Designing a nanobody against a bS18 alanine N-acetyltransferase

The starting design is a 119-residue nanobody, modelled with all three of its CDR loops against the [ribosomal protein bS18]-alanine N-acetyltransferase of Parashewanella. All structures and binding effects here are computed, not measured, and may be mistaken.

Target sequence: MNTTAQNQFKFVTTKKQHLEQILEIENSAHSYPWSESNLSSCFSRLYHNTGVELNGKLVAFSIIHQVVDESTLMDICVHPNYQGFGFGKQLLIHAIDQAKNRNSAVMMLEVRASNHKALSLYEHLGFTETHRRKEYYQADSKREDAIMMELRFD

Starting nanobody: QVQLQESGGGLVQAGGSLRLSCAASGSTIIFYNMGWYRQAPGKLRELVAAITRRGSTLYADSVKGRFTISRDNAKNTVYLQMNSLKAEDTAVYYCNALDVGLGGIKNYWGQGTQVTVSS

Predicted starting complex, target first:
């Protein structure tokens, strides 16, 4: 009954006390992790931060910034040991629902063009490309496009 | 990376007006949510006004009806029109740009401009 562990997870509001766990997840899962300074700056009034707890342990998090009716998925990350169980998709669906409850008209995001896994997930959930920032990010010896996407609720 | 320079601060009588400008360089502001923050001595920096990429605006309750944020993407500039100024508005005002992009620095800040409202 491996679904028992998945059925026992819960969504929690993440706060500054979770920063150490968030940083560990970020550093372990992303090729280009945010700095501690960037992550710590996301606990102010316009941010809506959610985590997935499994047996009291934070295993995934998301960071949403919202001004009036415009929300932005700033970061979403699942600890590598817990990837492949659907936590990322469930967390993103939850974040979308919460943004709708806050009267968001749109959720926006940016993703590296090389991140095909994230692109597939976002497209599956109905996000569509709006812009490209050509050669915006340095990646090793090359620059990489950033793909801007949105999901409209109205 | 975007660089922000504020101007237009100064000394003004209570009830007067000022217009702050934030000139951006190094990147176009079309990719950024823009904002004005202020910090009075001994207090935390607080949001004054924000304007989204799409033009939606948000104001702190203390300035609503008196201040207006606007953006001119063609001039790469953000403005804060401050009317009916009060002594409580005395602070250093900072321009902010929030990048929704991946990695790197998310929040960009100007150096600030002093606004002093005399009674």
């Amino acid at each position: 009954m491996n679904t028992t562990a998945q059925n026992q997870f819960k969504f929690v509001t993440t706060k500054k006390q979770h920063l150490e766990q968030i940083l560990e997840i970020e550093n372990s899962a992303h090729s280009y992790p945010w700095s501690e300074s960037n992550l710590s700056s996301c606990f102010s009034r316009l941010y809506h931060n959610t985590g997935v707890e499994l047996n009291g342990k934070l295993v995934a998090f998301s960071i949403i910034h919202q001004v009036v009716d415009e929300s932005t998925l700033m970061d979403i990350c699942v600890h590598p040991n817990y990837q492949g169980f659907g936590f990322g998709k469930q967390l993103l669906i939850h974040a979308i629902d919460q943004a709708k409850n806050r009267n968001s008209a749109v959720m926006m995001l940016e993703v590296r063009a090389s991140n095909h896994k994230a692109l597939s997930l976002y497209e599956h959930l109905g996000f569509t490309e709006t812009h490209r920032r050509k050669e915006y990010y340095q990646a090793d010896s090359k620059r990489e496009d950033a793909i801007m996407m949105e999901l409209r609720f109205d | 990376q975007v660089q922000l320079q504020e101007s237009g601060g100064g000394l003004v009588q209570a009830g007067g007006s000022l217009r702050l400008s934030c000139a951006a360089s190094g990147s176009t502001i079309i990719f950024y949510n823009m904002g004005w923050y202020r910090q009075a001595p001994g207090k935390l920096r607080e949001l004054v006004a924000a304007i989204t990429r799409r033009g939606s605006t948000l104001y702190a309750d203390s300035v609503k009806g008196r201040f207006t944020i606007s953006r001119d993407n063609a001039k790469n500039t953000v403005y804060l029109q401050m009317n009916s100024l009060k002594a409580e508005d005395t602070a250093v005002y900072y321009c902010n740009a929030l990048d929704v992009g991946l990695g790197g620095i998310k929040n960009y800040w100007g150096q600030g401009t002093q606004v002093t409202v005399s009674s």

Residues are numbered sequentially along each chain, not by an antibody scheme. CDR1 rests on the target's Arg133 and Met148, CDR2 lies along its Val67 to Glu70, and CDR3 stretches across a surface that includes its Trp34, Met74 and Tyr137. Each candidate is compared with the baseline, the best design so far. Substituted positions always belong to the nanobody, and their contact partners to the target.

1. What does G103I do in CDR3, where Gly103 has no lasting contact with the target? The candidate scores below the baseline. It cannot be docked with confidence, so the cause is uncertain, but a side chain that branches next to the backbone may restrict the loop.

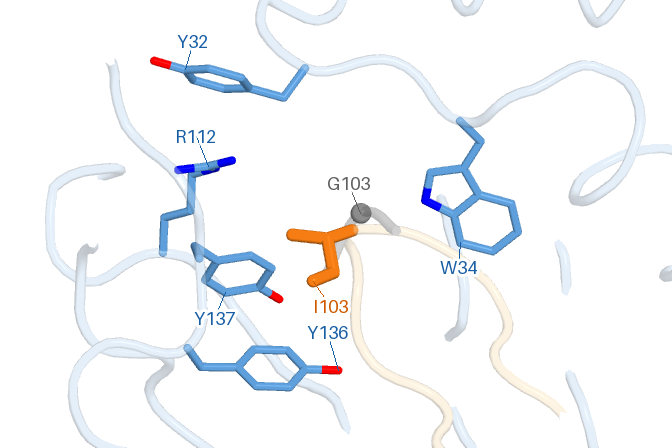
Close-up of G103I near the target's Tyr32, Trp34 and Tyr137, with the old side chain gray, the new one orange and target residues blue. Here and below, any dashes link polar atoms that lie close in one sampled model; the text follows the consensus of the predictions, so the two can differ.

2. How does F31L fare in CDR1, where Phe31 lies against Arg133 and Met148? It is predicted to be deleterious, and no reliable pose emerges. A flat aromatic ring may suit arginine and methionine side chains better than the smaller leucine does.

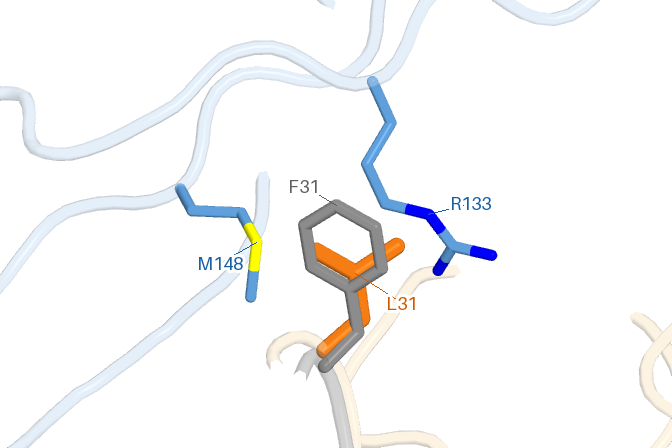
F31L with the target's Arg133 and Met148.

3. What if F31L is paired with S56I, replacing a CDR2 serine that touches Val68 and hydrogen-bonds to Asp69? Predicted binding is reduced, and the placement is again uncertain. Isoleucine has no hydroxyl to offer Asp69, but F31L is unfavorable alone, so the effect of S56I is unknown.

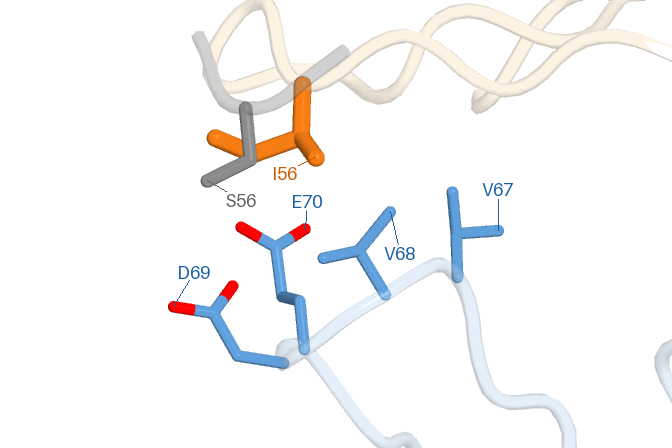
S56I beside the target's Val67 to Glu70.

4. What follows from R54L? Arg54 in CDR2 leans on Glu70 and forms a salt bridge with Glu150, while lying near the positive Arg152. The candidate scores above the baseline and replaces it. Leu54 nestles against Glu70 and Met108, and its backbone hydrogen-bonds to Glu70. Nonpolar contact and relief from charge repulsion probably outweigh the lost salt bridge.

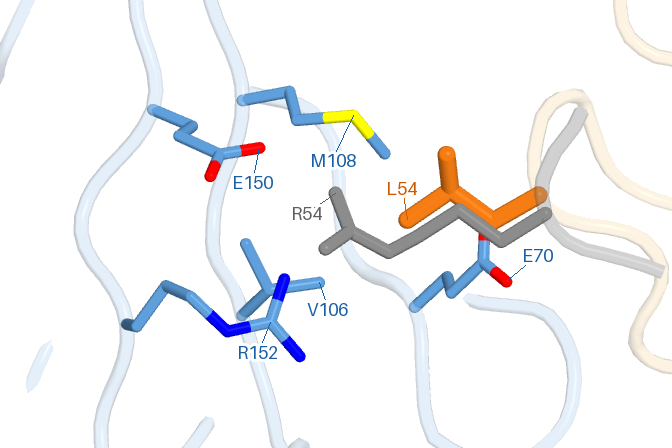
R54L among the target's Glu70, Met108, Glu150 and Arg152.

5. What is the effect of I105P in CDR3, where Ile105 only grazes Asn38? Predicted binding is greatly improved, and the substitution is carried forward. Pro105 sits against Trp34, Cys42 and Met74. The wider interface shifts too: the nanobody's Ile30 reaches His131, Val100 reaches His65 and Leu102 meets Arg112, while its Leu58 and Leu98 lose contacts. Proline's ring likely fits this hydrophobic patch while steadying the loop.

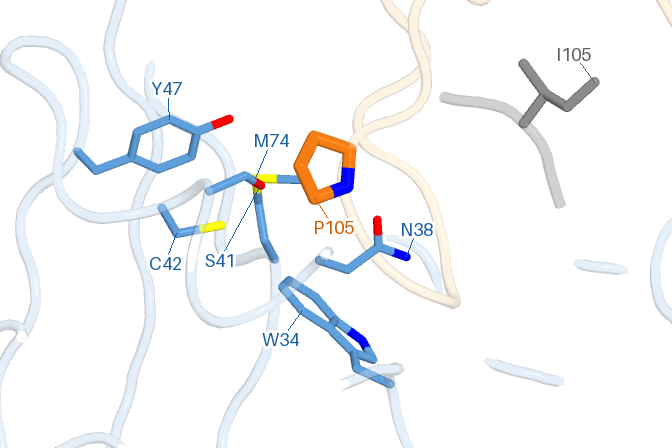
I105P with the target's Trp34, Cys42 and Met74, the old binder laid onto the new pose.

6. What does G103L do, now that the backbone of Gly103 hydrogen-bonds to Asn38? It is predicted to be neutral and is not kept. Leu103 retains that bond and touches Tyr32 and Tyr137, with no clear benefit. Leucine may be tolerated where isoleucine is not because it branches farther from the backbone, although the two are tested on different baselines.

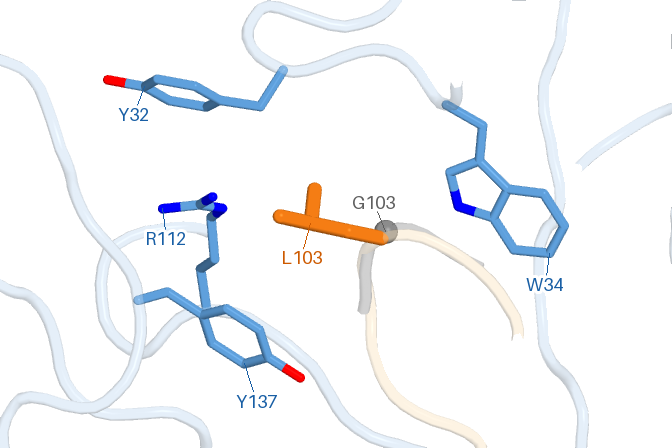
G103L near the target's Tyr32, Trp34 and Tyr137.

7. How do L54Y and S56V work together? Leu54 touches Glu70 and Met108, and Ser56 touches Val68 and bonds to Asp69. The pair is far inferior by the score. Tyr54 adds contact with Val106 and a hydrogen bond to Glu150, but gives up the backbone bond to Glu70. Val56 keeps Val68 and loses Asp69. Either lost bond, or tyrosine's bulk, could be responsible.

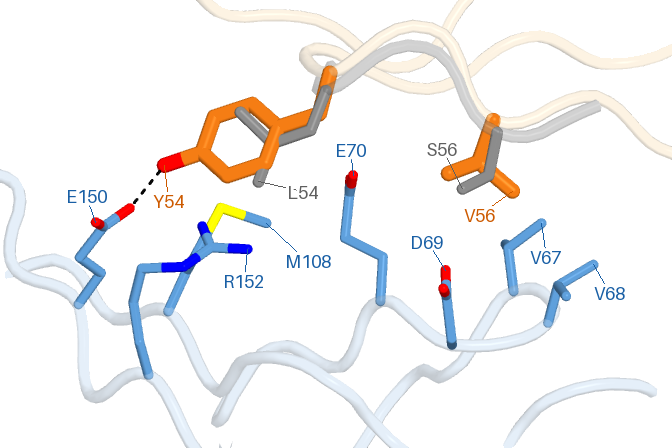
L54Y and S56V with the target's Val68, Asp69, Glu70, Met108 and Glu150.

8. What comes of combining R53T and G104T? Arg53 in CDR2 hydrogen-bonds to Thr72 and lies against Met108, while Gly104 in CDR3 brushes Trp34, Asn38 and Met74. The candidate scores far below the baseline and yields no trustworthy pose. Threonine may be too short at 53 or too bulky at 104, and the two effects cannot be separated.

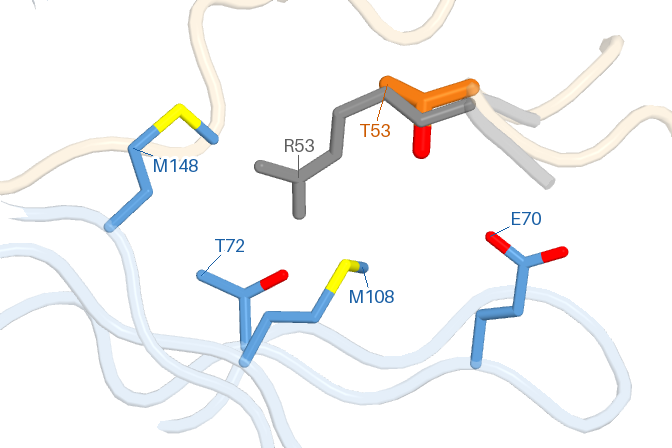
R53T near the target's Glu70, Thr72 and Met108.

9. What happens with L102S? Leu102 in CDR3 touches Glu110, Val111, Arg112 and Tyr137, with a backbone hydrogen bond to Tyr137. Predicted binding is essentially unchanged, so leucine stays. Ser102 hydrogen-bonds to Tyr137 and the Glu110 backbone, and its own backbone bonds to Trp34. These polar contacts plausibly offset the lost packing and the loss of neighboring Gly103's bond to Asn38.

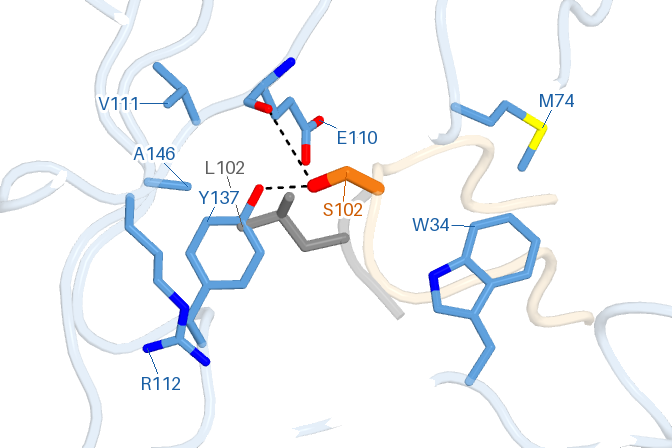
L102S among the target's Trp34, Glu110, Val111, Arg112 and Tyr137.

10. What about P105S, at the proline that meets Trp34, Cys42 and Met74? This is predicted to be strongly deleterious. Ser105 keeps Trp34 and gains a backbone bond to Asn38, but leaves Cys42 and Met74, and several contacts elsewhere revert to the earlier arrangement. Since isoleucine also does much less well here, proline's shape and rigidity seem to matter beyond hydrophobicity alone.

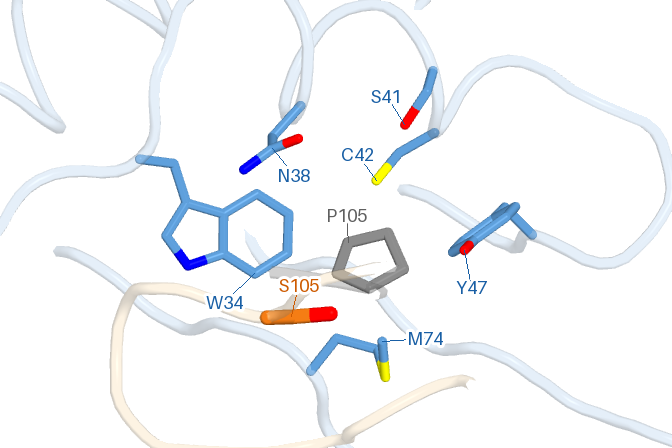
P105S with the target's Trp34, Asn38, Cys42 and Met74.

11. How does G104I fare, given that Gly104 makes only slight contact with Trp34, Asn38 and Met74? Predicted binding is sharply reduced. Ile104 presses against Trp34 and Asn38, but the nanobody's Leu102 slips from Val111 and Arg112 toward Tyr136, and its Gly103 bonds to Trp34 instead of Asn38. The added bulk appears to displace the loop, which may also apply to the earlier threonine.

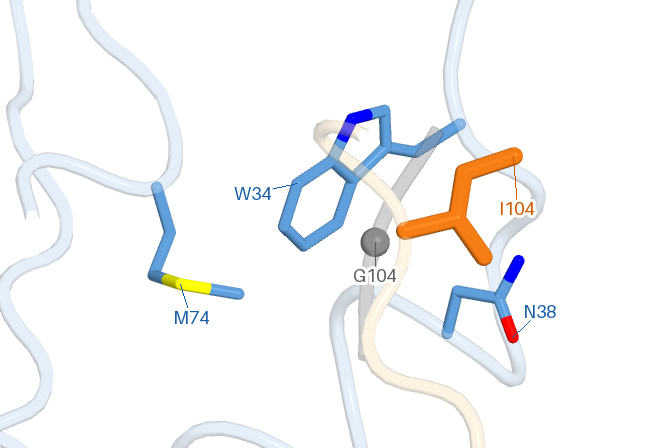
G104I beside the target's Trp34, Asn38 and Met74.

12. What does Y108Q change at the end of CDR3, where the nanobody's Tyr108 just skims Tyr136? The candidate scores about level with the baseline and is set aside. Gln108 has no persistent partner, suggesting that this peripheral position contributes little.

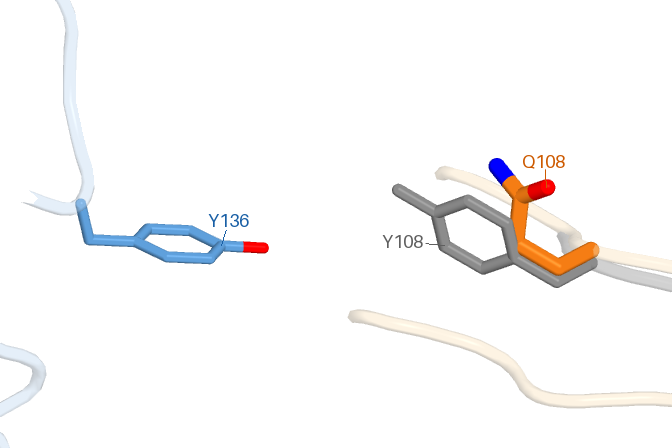
Y108Q near the target's Tyr136.

13. What is the result of V100Y, where Val100 in CDR3 rests on His65, Thr72 and Met74? The substitution is predicted to be neutral, and valine remains. Tyr100 keeps the same partners and adds a hydrogen bond to His65. There seems to be room for a ring, but valine may already supply the useful contact.

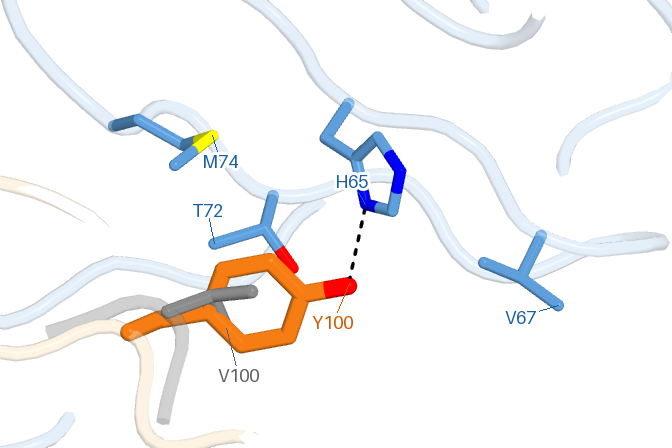
V100Y with the target's His65, Thr72 and Met74.

14. How does T52S compare, when Thr52 in CDR2 touches Val67 and Glu70 and hydrogen-bonds to the latter? It is inferior by the score. Ser52 keeps all of these interactions, so the contacts do not explain the drop. Threonine's methyl group might tighten the fit or help hold the loop's shape.

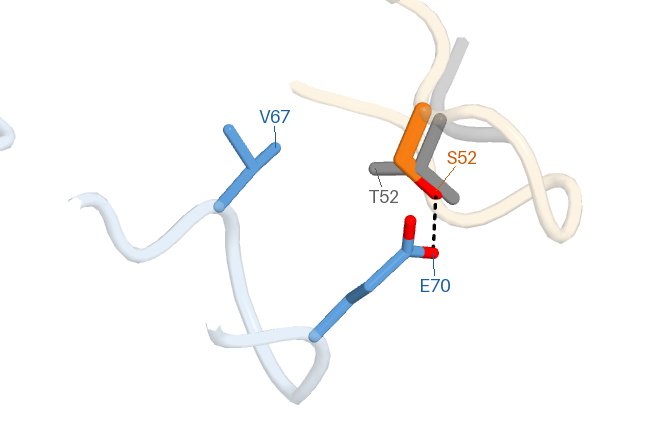
T52S beside the target's Val67 and Glu70.

15. What happens when N33I joins G103L? Asn33 in CDR1 lightly touches His65 and Val67, and the Gly103 backbone bonds to Asn38. The pair is predicted to be beneficial and becomes the baseline. Ile33 only brushes His65 and Glu70, while Leu103 keeps the Asn38 bond and lies against Tyr137. The nanobody's Leu54 also shifts its packing from Glu70 to Val106. G103L alone is neutral, which points to N33I or the combination, though the faint contacts of Ile33 offer no clear mechanism.

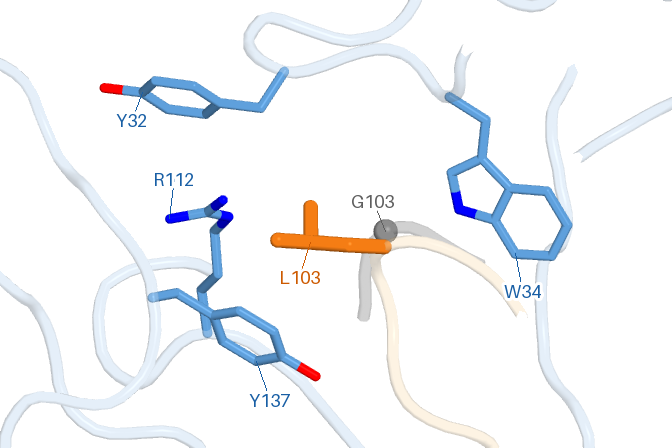
G103L near the target's Tyr32, Trp34 and Tyr137.

16. What does L98E do in CDR3, where Leu98 is only marginally in contact with His65? Predicted binding is about the same, and the baseline stands. Glu98 hydrogen-bonds to His65, but the cost of drawing a charged group out of water may cancel that gain.

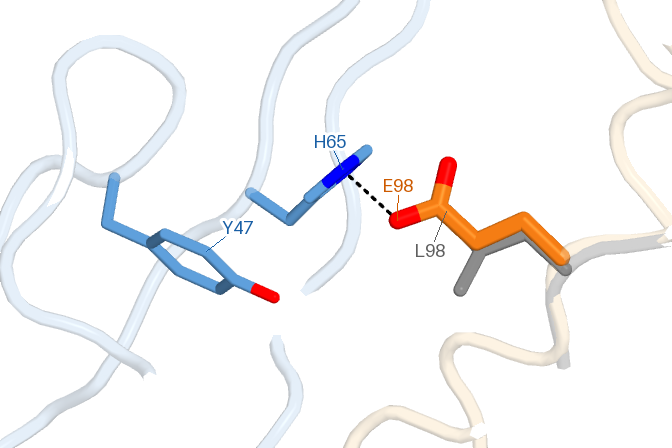
L98E with the target's Tyr47 and His65.

The best design overall is candidate 15, carrying N33I, R54L, G103L and I105P. It scores far above the starting design, and its interface is predicted with confidence.

Final nanobody: QVQLQESGGGLVQAGGSLRLSCAASGSTIIFYIMGWYRQAPGKLRELVAAITRLGSTLYADSVKGRFTISRDNAKNTVYLQMNSLKAEDTAVYYCNALDVGLLGPKNYWGQGTQVTVSS

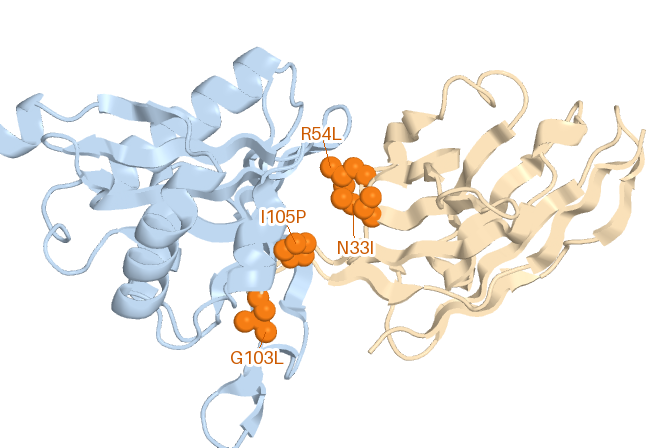
The whole final complex, with the target pale blue, the nanobody pale orange and side chains that differ from the start shown as orange spheres.

What does this target want from a binder? Most clearly, the predictions favor a rigid, compact proline at CDR3 position 105, facing the target's Trp34, Cys42 and Met74, with glycine beside it at 104. In CDR2 they favor leucine over arginine at 54, near the target's Val106, Met108 and Arg152, and threonine at 52 against its Glu70. In CDR1 they prefer phenylalanine at 31 against the target's Arg133 and Met148. Isoleucine at 33 is favored together with leucine at 103.

The final model also keeps the nanobody's Arg53 bonded to Glu70 and Thr72, its Ser56 to Asp69, and its Asp99 to Arg133 and Tyr136. These polar side chains are reasonable to preserve, though none is tested alone. Positions 98, 100, 102 and 108 accept the alternatives tried without predicted gain.

The predictions argue against isoleucine at 103 or 104, and against trimming the side chains at 31, 52 or 105. They also caution against simply collecting contacts: an added hydrogen bond or a larger side chain often brings no benefit, and bulk that shifts CDR3 can cost a great deal.